The starting design is a nanobody modelled against a DUF2116 family Zn-ribbon domain-containing protein from Flavobacteriia, with its CDR2 and CDR3 lying across the target's strands and neighbouring loops. All structures and binding outcomes here are predictions, with no experimental measurements behind them. Residues are numbered sequentially along each chain, not by an antibody scheme.

Target sequence: MSSICKNCGTVIRGRVDKKYCDDSCRSSYHNNKYGDVTRTMRSTHRLLRRNWKILSHYYNNGATEVSYGLLHSEGFIPEYVTGVIVNESTVKYRCYEYTFEIDNEGCIHIDAGYEGY

Starting nanobody: QVQLQESGGGSVQPGGSLTLSCAASGYTGLIFTIGWFRQAPGKENEGVAAILVNLGVTTYADSVKGRFTISRDNAKDTVYLRMNSLKPEDTAIYYCASKNLPNLSFGGFDYWGQGTQVTVSS

Predicted complex (target, then binder):
């Protein structure tokens, strides 16, 4: 019975429970398998964190009605949220403990949610 | 610059079906909401259905709920309006429109297509 390296496909001599030629092949296999997902997760988290920081800043300074254009210019991207609540034609977005709505006047209305996040 | 082009209009008997297409081109940013509107002869323009493009969330006017379905084909940047159980009252020019505000209300649309005629007659 011969073992085959999971990364490079070379026949492995030695113990039948060996799955990789060496530590280099093992690292390459895992980096290839999970690298793209990990990068996507980090990028998504960064955008969520940026949105949270922006909402937190305005809410905690008492500016709960803010121009969408202003927030967008500061890097706010409303598609990066932790939840969406749809009731008929009303859409509320959730970014961790904050909720917001965007009206047809281009104004964002920020409120603070609690628990569940 | 955003360009919207409707297609798929035509004539159909009551109870029939049509699918309209809206091809969106010329944009480099996000289109947050795409909607379908219609204007019947002598009537005001009214919203029919809307979709939040990146989230896939939809809304419908009460008059078409359960009969019409809005959807999106990400591979083609095309939004569809599947219209079933058509009635003579659905006869109108149908318009595709878009806005950069991420809400589902039927107001605030900035970019409009040229329109496609749908006629439902017995």
């Amino acid at each position: 019975m011969s073992s085959i390296c999971k990364n490079c496909g070379t026949v492995i001599r030695g113990r039948v429970d060996k799955k990789y030629c060496d530590d280099s092949c093992r690292s390459s296999y895992h980096n290839n398998k999970y690298g793209d997902v990990t990068r996507t997760m980090r990028s998504t988290h960064r955008l969520l964190r940026r949105n949270w920081k922006i909402l937190s800043h305005y809410y905690n300074n008492g500016a709960t009605e803010v121009s969408y254009g202003l927030l967008h210019s500061e890097g706010f991207i409303p598609e990066y949220v932790t939840g969406v609540i749809v009731n008929e034609s009303t859409v509320k977005y959730r970014c961790y403990e904050y909720t917001f709505e965007i009206d047809n006047e281009g104004c964002i209305h920020i409120d603070a949610g609690y628990e569940g996040y | 610059q955003v360009q919207l082009q409707e297609s798929g209009g035509g004539s159909v008997q009551p109870g029939g079906s049509l699918t309209l297409s809206c091809a969106a081109s010329g944009y480099t940013g996000l289109i947050f909401t795409i909607g379908w509107f219609r204007q019947a002869p002598g009537k005001e323009n009214e919203g029919v259905a809307a979709i939040l493009v990146n989230l896939g969330v939809t809304t419908y006017a009460d008059s078409v709920k359960g009969r019409f379905t809005i959807s999106r084909d990400n591979a083609k940047d095309t939004v569809y309006l599947r219209m079933n159980s058509l009635k003579p009252e659905d006869t109108a020019i149908y318009y595709c429109a878009s806005k950069n505000l991420p809400n589902l209300s039927f107001g605030g649309f900035d970019y409009w297509g040229q329109g496609t005629q749908v006629t439902v007659s017995s």

In CDR1, L30 rests against target I77. In CDR2, L52, L55 and V57 cover target V91, Y93 and V86 respectively, while N54 hydrogen-bonds to target E79. CDR3 gathers around target I102 and N104, with K99, N103 and S105 all hydrogen-bonding to the latter. Each round mutates the parent sequence, meaning the best nanobody so far, and is compared with it.

The first round makes L30F and S105Q, which together are predicted to improve binding. In CDR1, the aromatic F30 meets target H72 instead of I77. In CDR3, the longer Q105 keeps serine's hydrogen bond to target N104 and also lies against it, while the binder's G107 backbone gains a bond to the same residue. Either mutation could be responsible, and both enter the parent sequence.

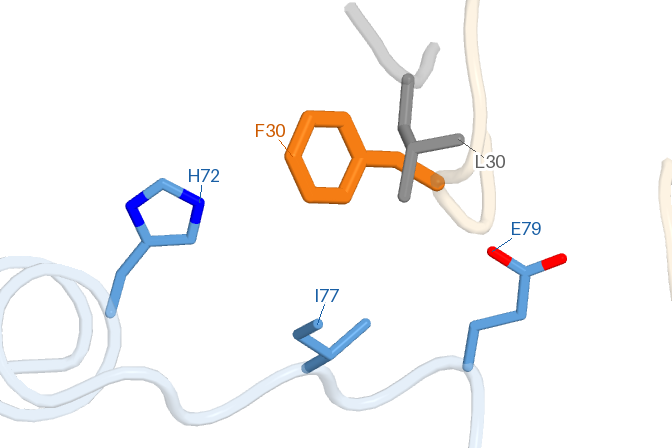
L30F near target H72, I77 and E79, with the old side chain gray, the new one orange and target residues blue. Only one of the repeated predictions is pictured each time, with dashes for its possible hydrogen bonds; the text follows the consensus of the predictions, so the two can differ.

With L101Y and P102S in CDR3, predicted affinity decreases sharply. L101 lies against target N104 in the parent, and P102 contacts target Y93 and I102, hydrogen-bonding to Y93 through its backbone. The variant cannot be placed reliably, perhaps because both replacements bring hydroxyl groups to largely nonpolar contacts.

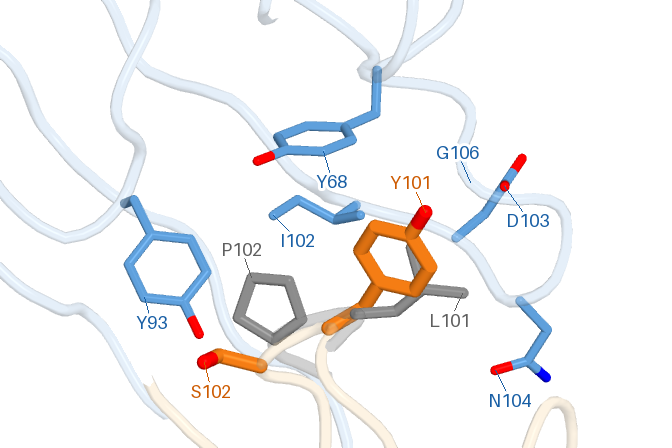
L101Y and P102S with target Y68, Y93, I102 and N104.

N103G and G108L, also in CDR3, are expected to reduce affinity greatly. Glycine removes the side chain that hydrogen-bonds to target N104 and the I102 backbone, while leucine adds bulk where G108 only grazes target N104. No dependable pose emerges, and the lost bonds are one plausible cause.

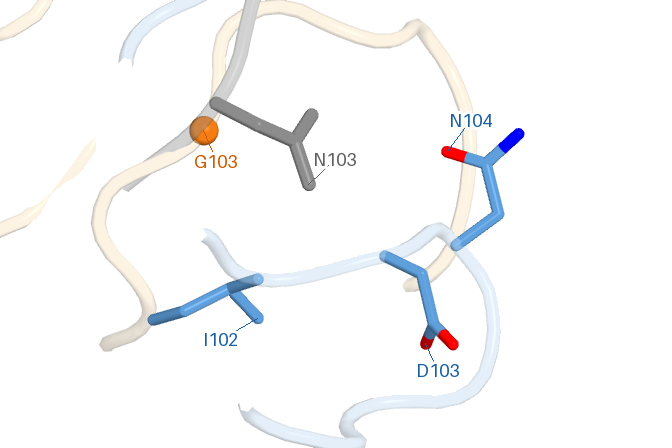
N103G beside target I102, D103 and N104.

Next come L101M and P102K, and predicted binding is strongly reduced. Methionine is a flexible substitute for the leucine against target N104, and lysine puts a charge where proline meets target Y93 and I102. That hydrophobic surface may suit a charge poorly, although the model gives no trustworthy placement to check.

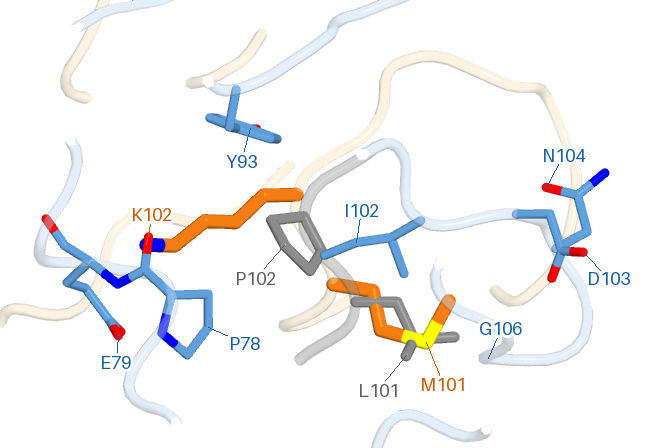
P102K and L101M with target E79, Y93, I102 and N104.

Combining L55G in CDR2 with L101G in CDR3 is predicted to impair binding severely. The leucines cover target Y93 and N104 respectively, and the pose becomes uncertain without them. Glycine probably leaves those surfaces uncovered and loosens both loops.

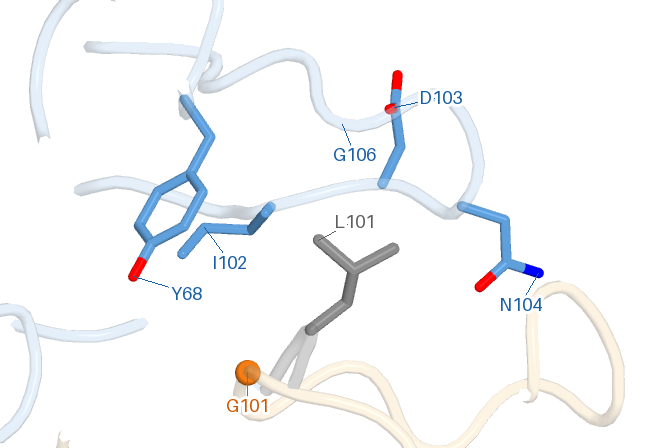
L101G, laid onto the parent's pose, near target Y68, I102 and N104.

F30P, L52I and G107K span all three CDRs, and predicted affinity decreases. They remove the ring against target H72, shift the branching of the side chain on target V91, and add lysine where the binder's backbone bonds to target N104. With no reliable complex, their effects cannot be separated.

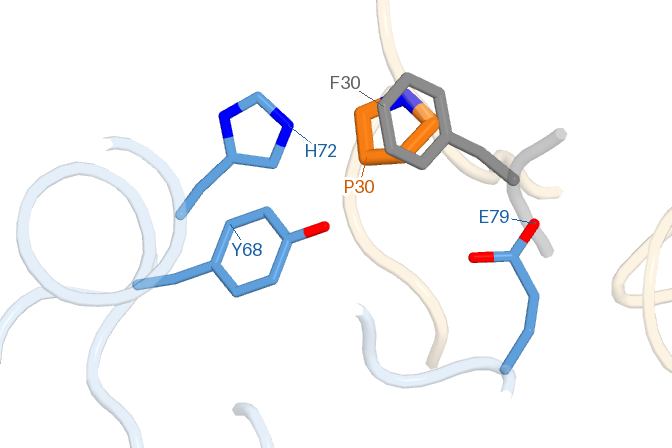
F30P with target Y68, H72 and E79.

The CDR3 mutations L101K, P102D and G107H are expected to reduce affinity substantially. Charges replace the nonpolar residues facing target N104, Y93 and I102, and histidine replaces the glycine bonded to target N104. The variant finds no convincing pose, possibly because burying these charges is costly.

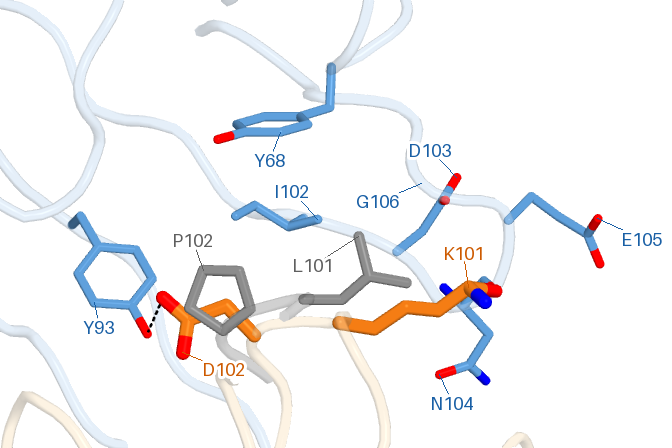
L101K and P102D among target Y93, I102, D103, N104 and E105.

When I31T in CDR1 is paired with P102G in CDR3, predicted binding is improved. T31 keeps isoleucine's contact with target P78 but loses E79. G102 retains the backbone bond to target Y93 and gives up proline's packing against Y93 and I102. The binder's F30 now reaches target P78 and Y93, and L101 reaches target I102, although L55 leaves Y93. The smaller residues may let their neighbours settle closer, and both are carried forward.

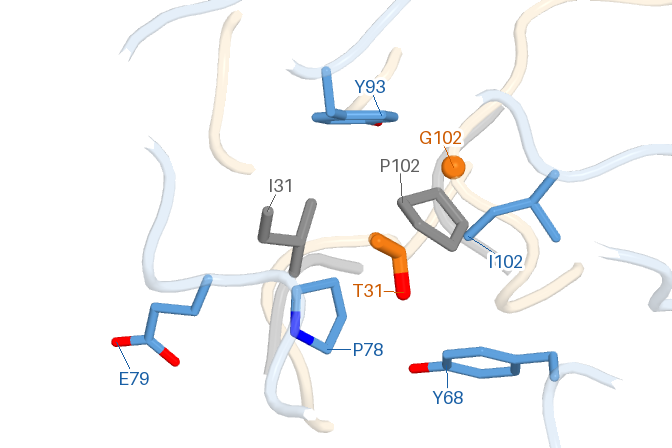
I31T and P102G with target Y68, P78, E79, Y93 and I102.

N54R in CDR2 and G108T in CDR3 are predicted to impair binding. In this parent N54 has no persistent partner on the target, and arginine finds none either. T108, like glycine, only brushes target N104. The contacts do not explain the decline.

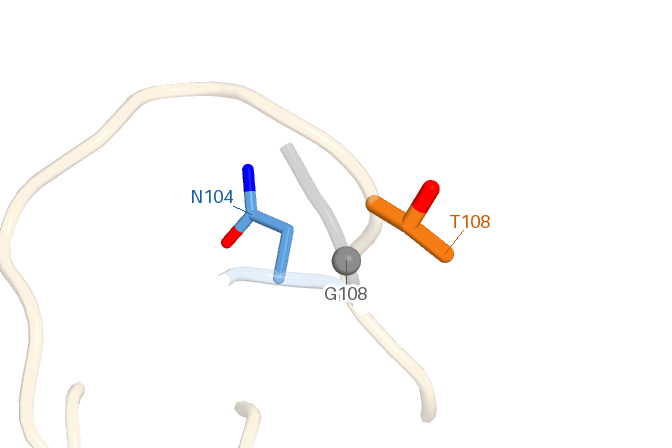
G108T beside target N104.

F30L and G102P restore two starting residues, and predicted affinity decreases. L30 merely skims target I77 and E79, whereas phenylalanine covers P78, E79 and Y93. P102 keeps the backbone bond to target Y93 and contacts target Y68 and I102, but L101 loses its contact with the latter. The binder's N54 gains a hydrogen bond to target E79, and L55 trades target V84 for E79 and Y93. These gains apparently do not repay the lost packing.

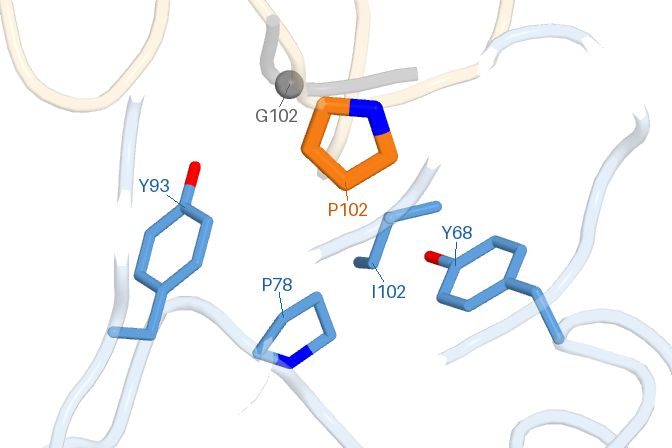
G102P with target Y68, P78, Y93 and I102.

After L52F in CDR2 and Q105Y in CDR3, predicted binding is greatly reduced. Rings replace the leucine on target V91 and the glutamine that hydrogen-bonds to target N104. Either might be too bulky for its site, but the pose is too uncertain to tell.

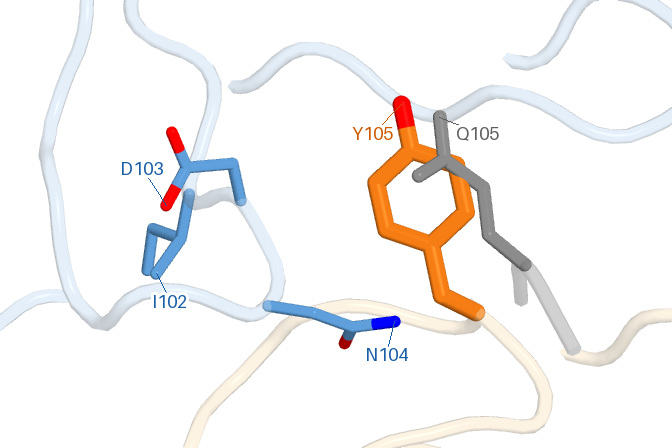
Q105Y near target I102, D103 and N104.

F30K, G102I and G108H are predicted to impair binding heavily. Lysine takes away the ring on target P78, E79 and Y93, while larger residues replace the glycines beside target Y93 and N104. No credible placement remains, which may reflect lost aromatic packing, a crowded CDR3 or both.

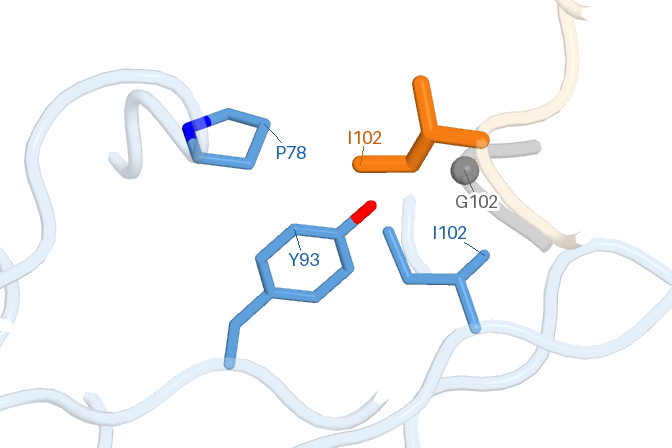
G102I with target P78, Y93 and I102.

For L101M with G107N, predicted affinity decreases steeply. M101 still meets target N104 but loses leucine's contact with I102. N107 hydrogen-bonds to target N104, which glycine hardly reaches in this parent, and the binder's T59 and L104 gain bonds to the target backbone at E88 and S89. However, Q105 loses its bond to target N104 and T31 leaves target P78. Added hydrogen bonds do not guarantee a better prediction.

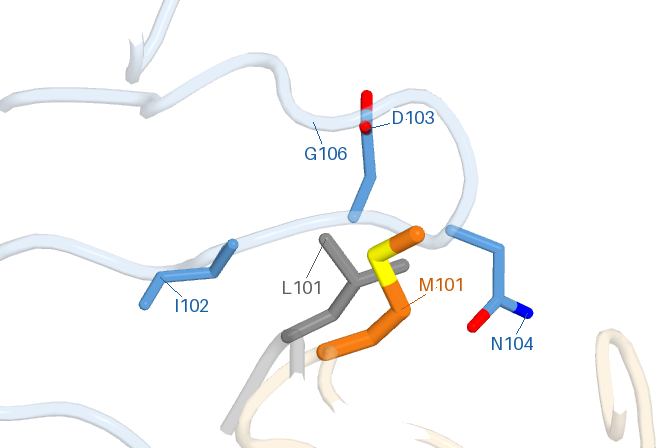
L101M with target I102, D103, N104 and G106.

F30L, N100V and G102L are expected to reduce affinity by a wide margin. The nanobody adopts a different pose, in which L30 has no lasting contact and L102 occupies target P78, Y93 and I102, partly where F30 sat. N100 had only brushed target Y68, whereas V100 meets target V91 and takes over the backbone bond to Y93 from G102. The new hydrophobic contacts seem a poor exchange for the old arrangement.

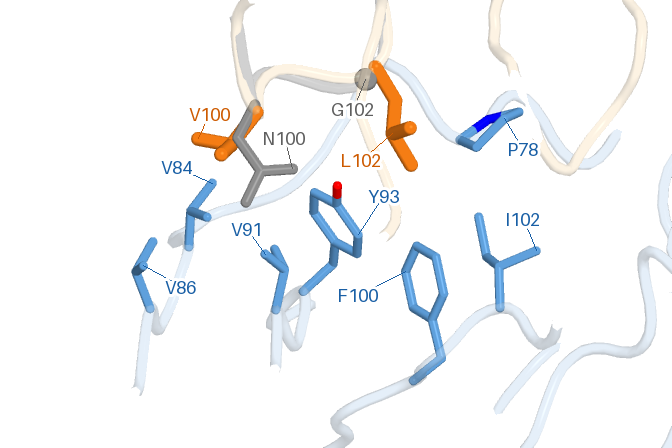
G102L and N100V, with the old binder laid onto the new pose, near target P78, V91, Y93 and I102.

Together, T31F, T33V and N54R are expected to enhance affinity. Where threonine meets only target P78, F31 nestles among Y68, P78, Y93, I102 and I108, a hydrophobic pocket well suited to a ring. R54, in place of an unpartnered asparagine, forms a salt bridge with target E79. Position 33 has no stable target contact before or after. The binder's L55 regains target Y93, L101 exchanges target N104 for Y68, and L104 makes a backbone bond with target S89, while L52 eases off target V91 and G102 loses its bond to Y93. F31 is a plausible main contributor, though it is not tested alone, and R54 made no such bridge alongside G108T. All three join the parent sequence.

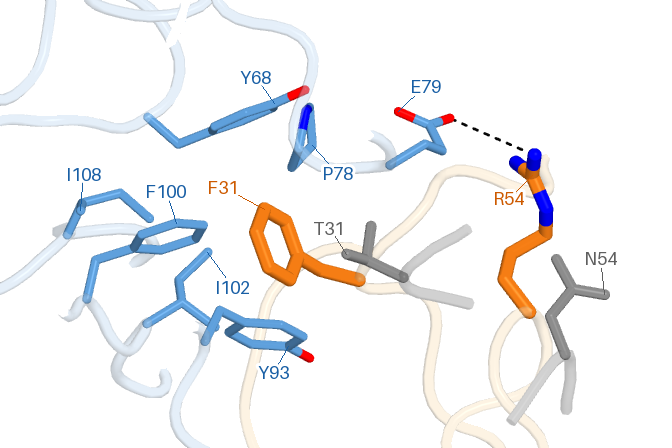
T31F and N54R with target Y68, P78, E79, Y93, I102 and I108.

With F30V and L52F, predicted binding is much reduced. Valine lacks the ring that spans target P78, E79 and Y93, and phenylalanine enlarges a residue only lightly touching target V91 and Y93. The pose is unreliable, and both positions have featured in earlier declines, so neither can be singled out.

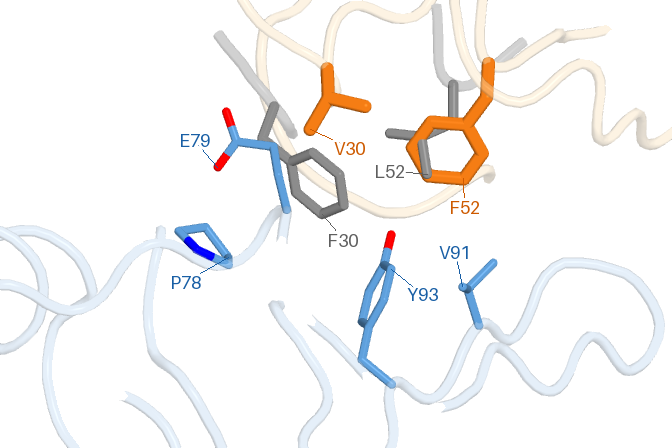
F30V and L52F with target P78, E79, V91 and Y93.

F31L and G102L are predicted to impair binding drastically. Leucine replaces both the ring in the pocket around target Y68 and Y93 and the glycine that skirts target I102, D103 and N104. The complex is left unresolved. L31 may fill the pocket less well, and L102 may crowd it.

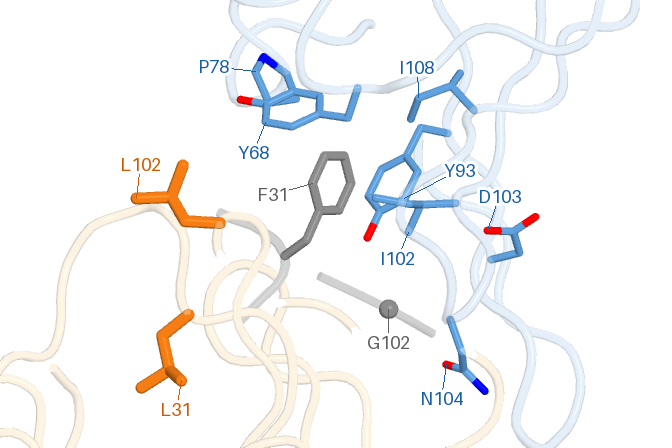
F31L and G102L, laid onto the parent's pose, with target Y68, Y93, I102 and I108.

Under F30N and R54I, predicted affinity decreases markedly. Asparagine replaces the ring over target P78, E79 and Y93, and isoleucine cannot form arginine's salt bridge with E79. Weakening both contacts around that glutamate may be why no secure pose is found.

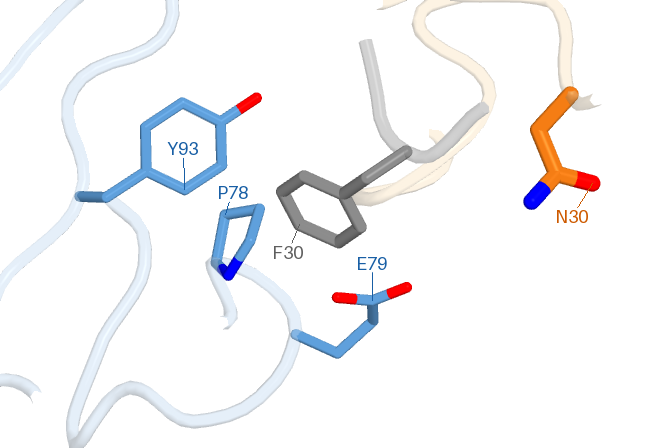
F30N, laid onto the parent's pose, beside target P78, E79 and Y93.

The best design overall comes from the round with T31F, T33V and N54R. Relative to the start it carries L30F, I31F, T33V, N54R, P102G and S105Q. Its interface is modelled with confidence, and its predicted binding is greatly improved.

Final nanobody: QVQLQESGGGSVQPGGSLTLSCAASGYTGFFFVIGWFRQAPGKENEGVAAILVRLGVTTYADSVKGRFTISRDNAKDTVYLRMNSLKPEDTAIYYCASKNLGNLQFGGFDYWGQGTQVTVSS

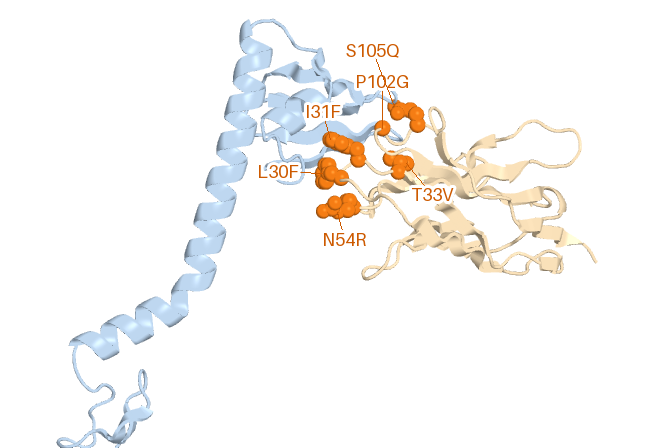
The final complex, with the target pale blue, the binder pale orange and side chains that differ from the start as orange spheres.

For this target, the predictions favor aromatic rings at binder positions 30 and 31, with F30 over target P78, E79 and Y93, and F31 in the pocket lined by Y68, P78, Y93, I102 and I108. Around them they favor aliphatic side chains: L55 on target V84 and Y93, V57 on target V86, and L101 against target Y68, I102 and G106. In this setting, arginine at binder position 54 complements target E79.

CDR3 supplies the modelled hydrogen bonds. The binder's K99 and G107 backbone engage target N104, and N103 bonds to the target backbone at V91 and I102. L104 and Q105 pair with the target's S89 backbone, and Q105 also bonds to target T90.

The predictions favor glycine at binder position 102 and disfavor replacing F30 or L101, changing L52, or adding side chains at G107 and G108. Every round changes several residues, so these preferences are inferred from combinations.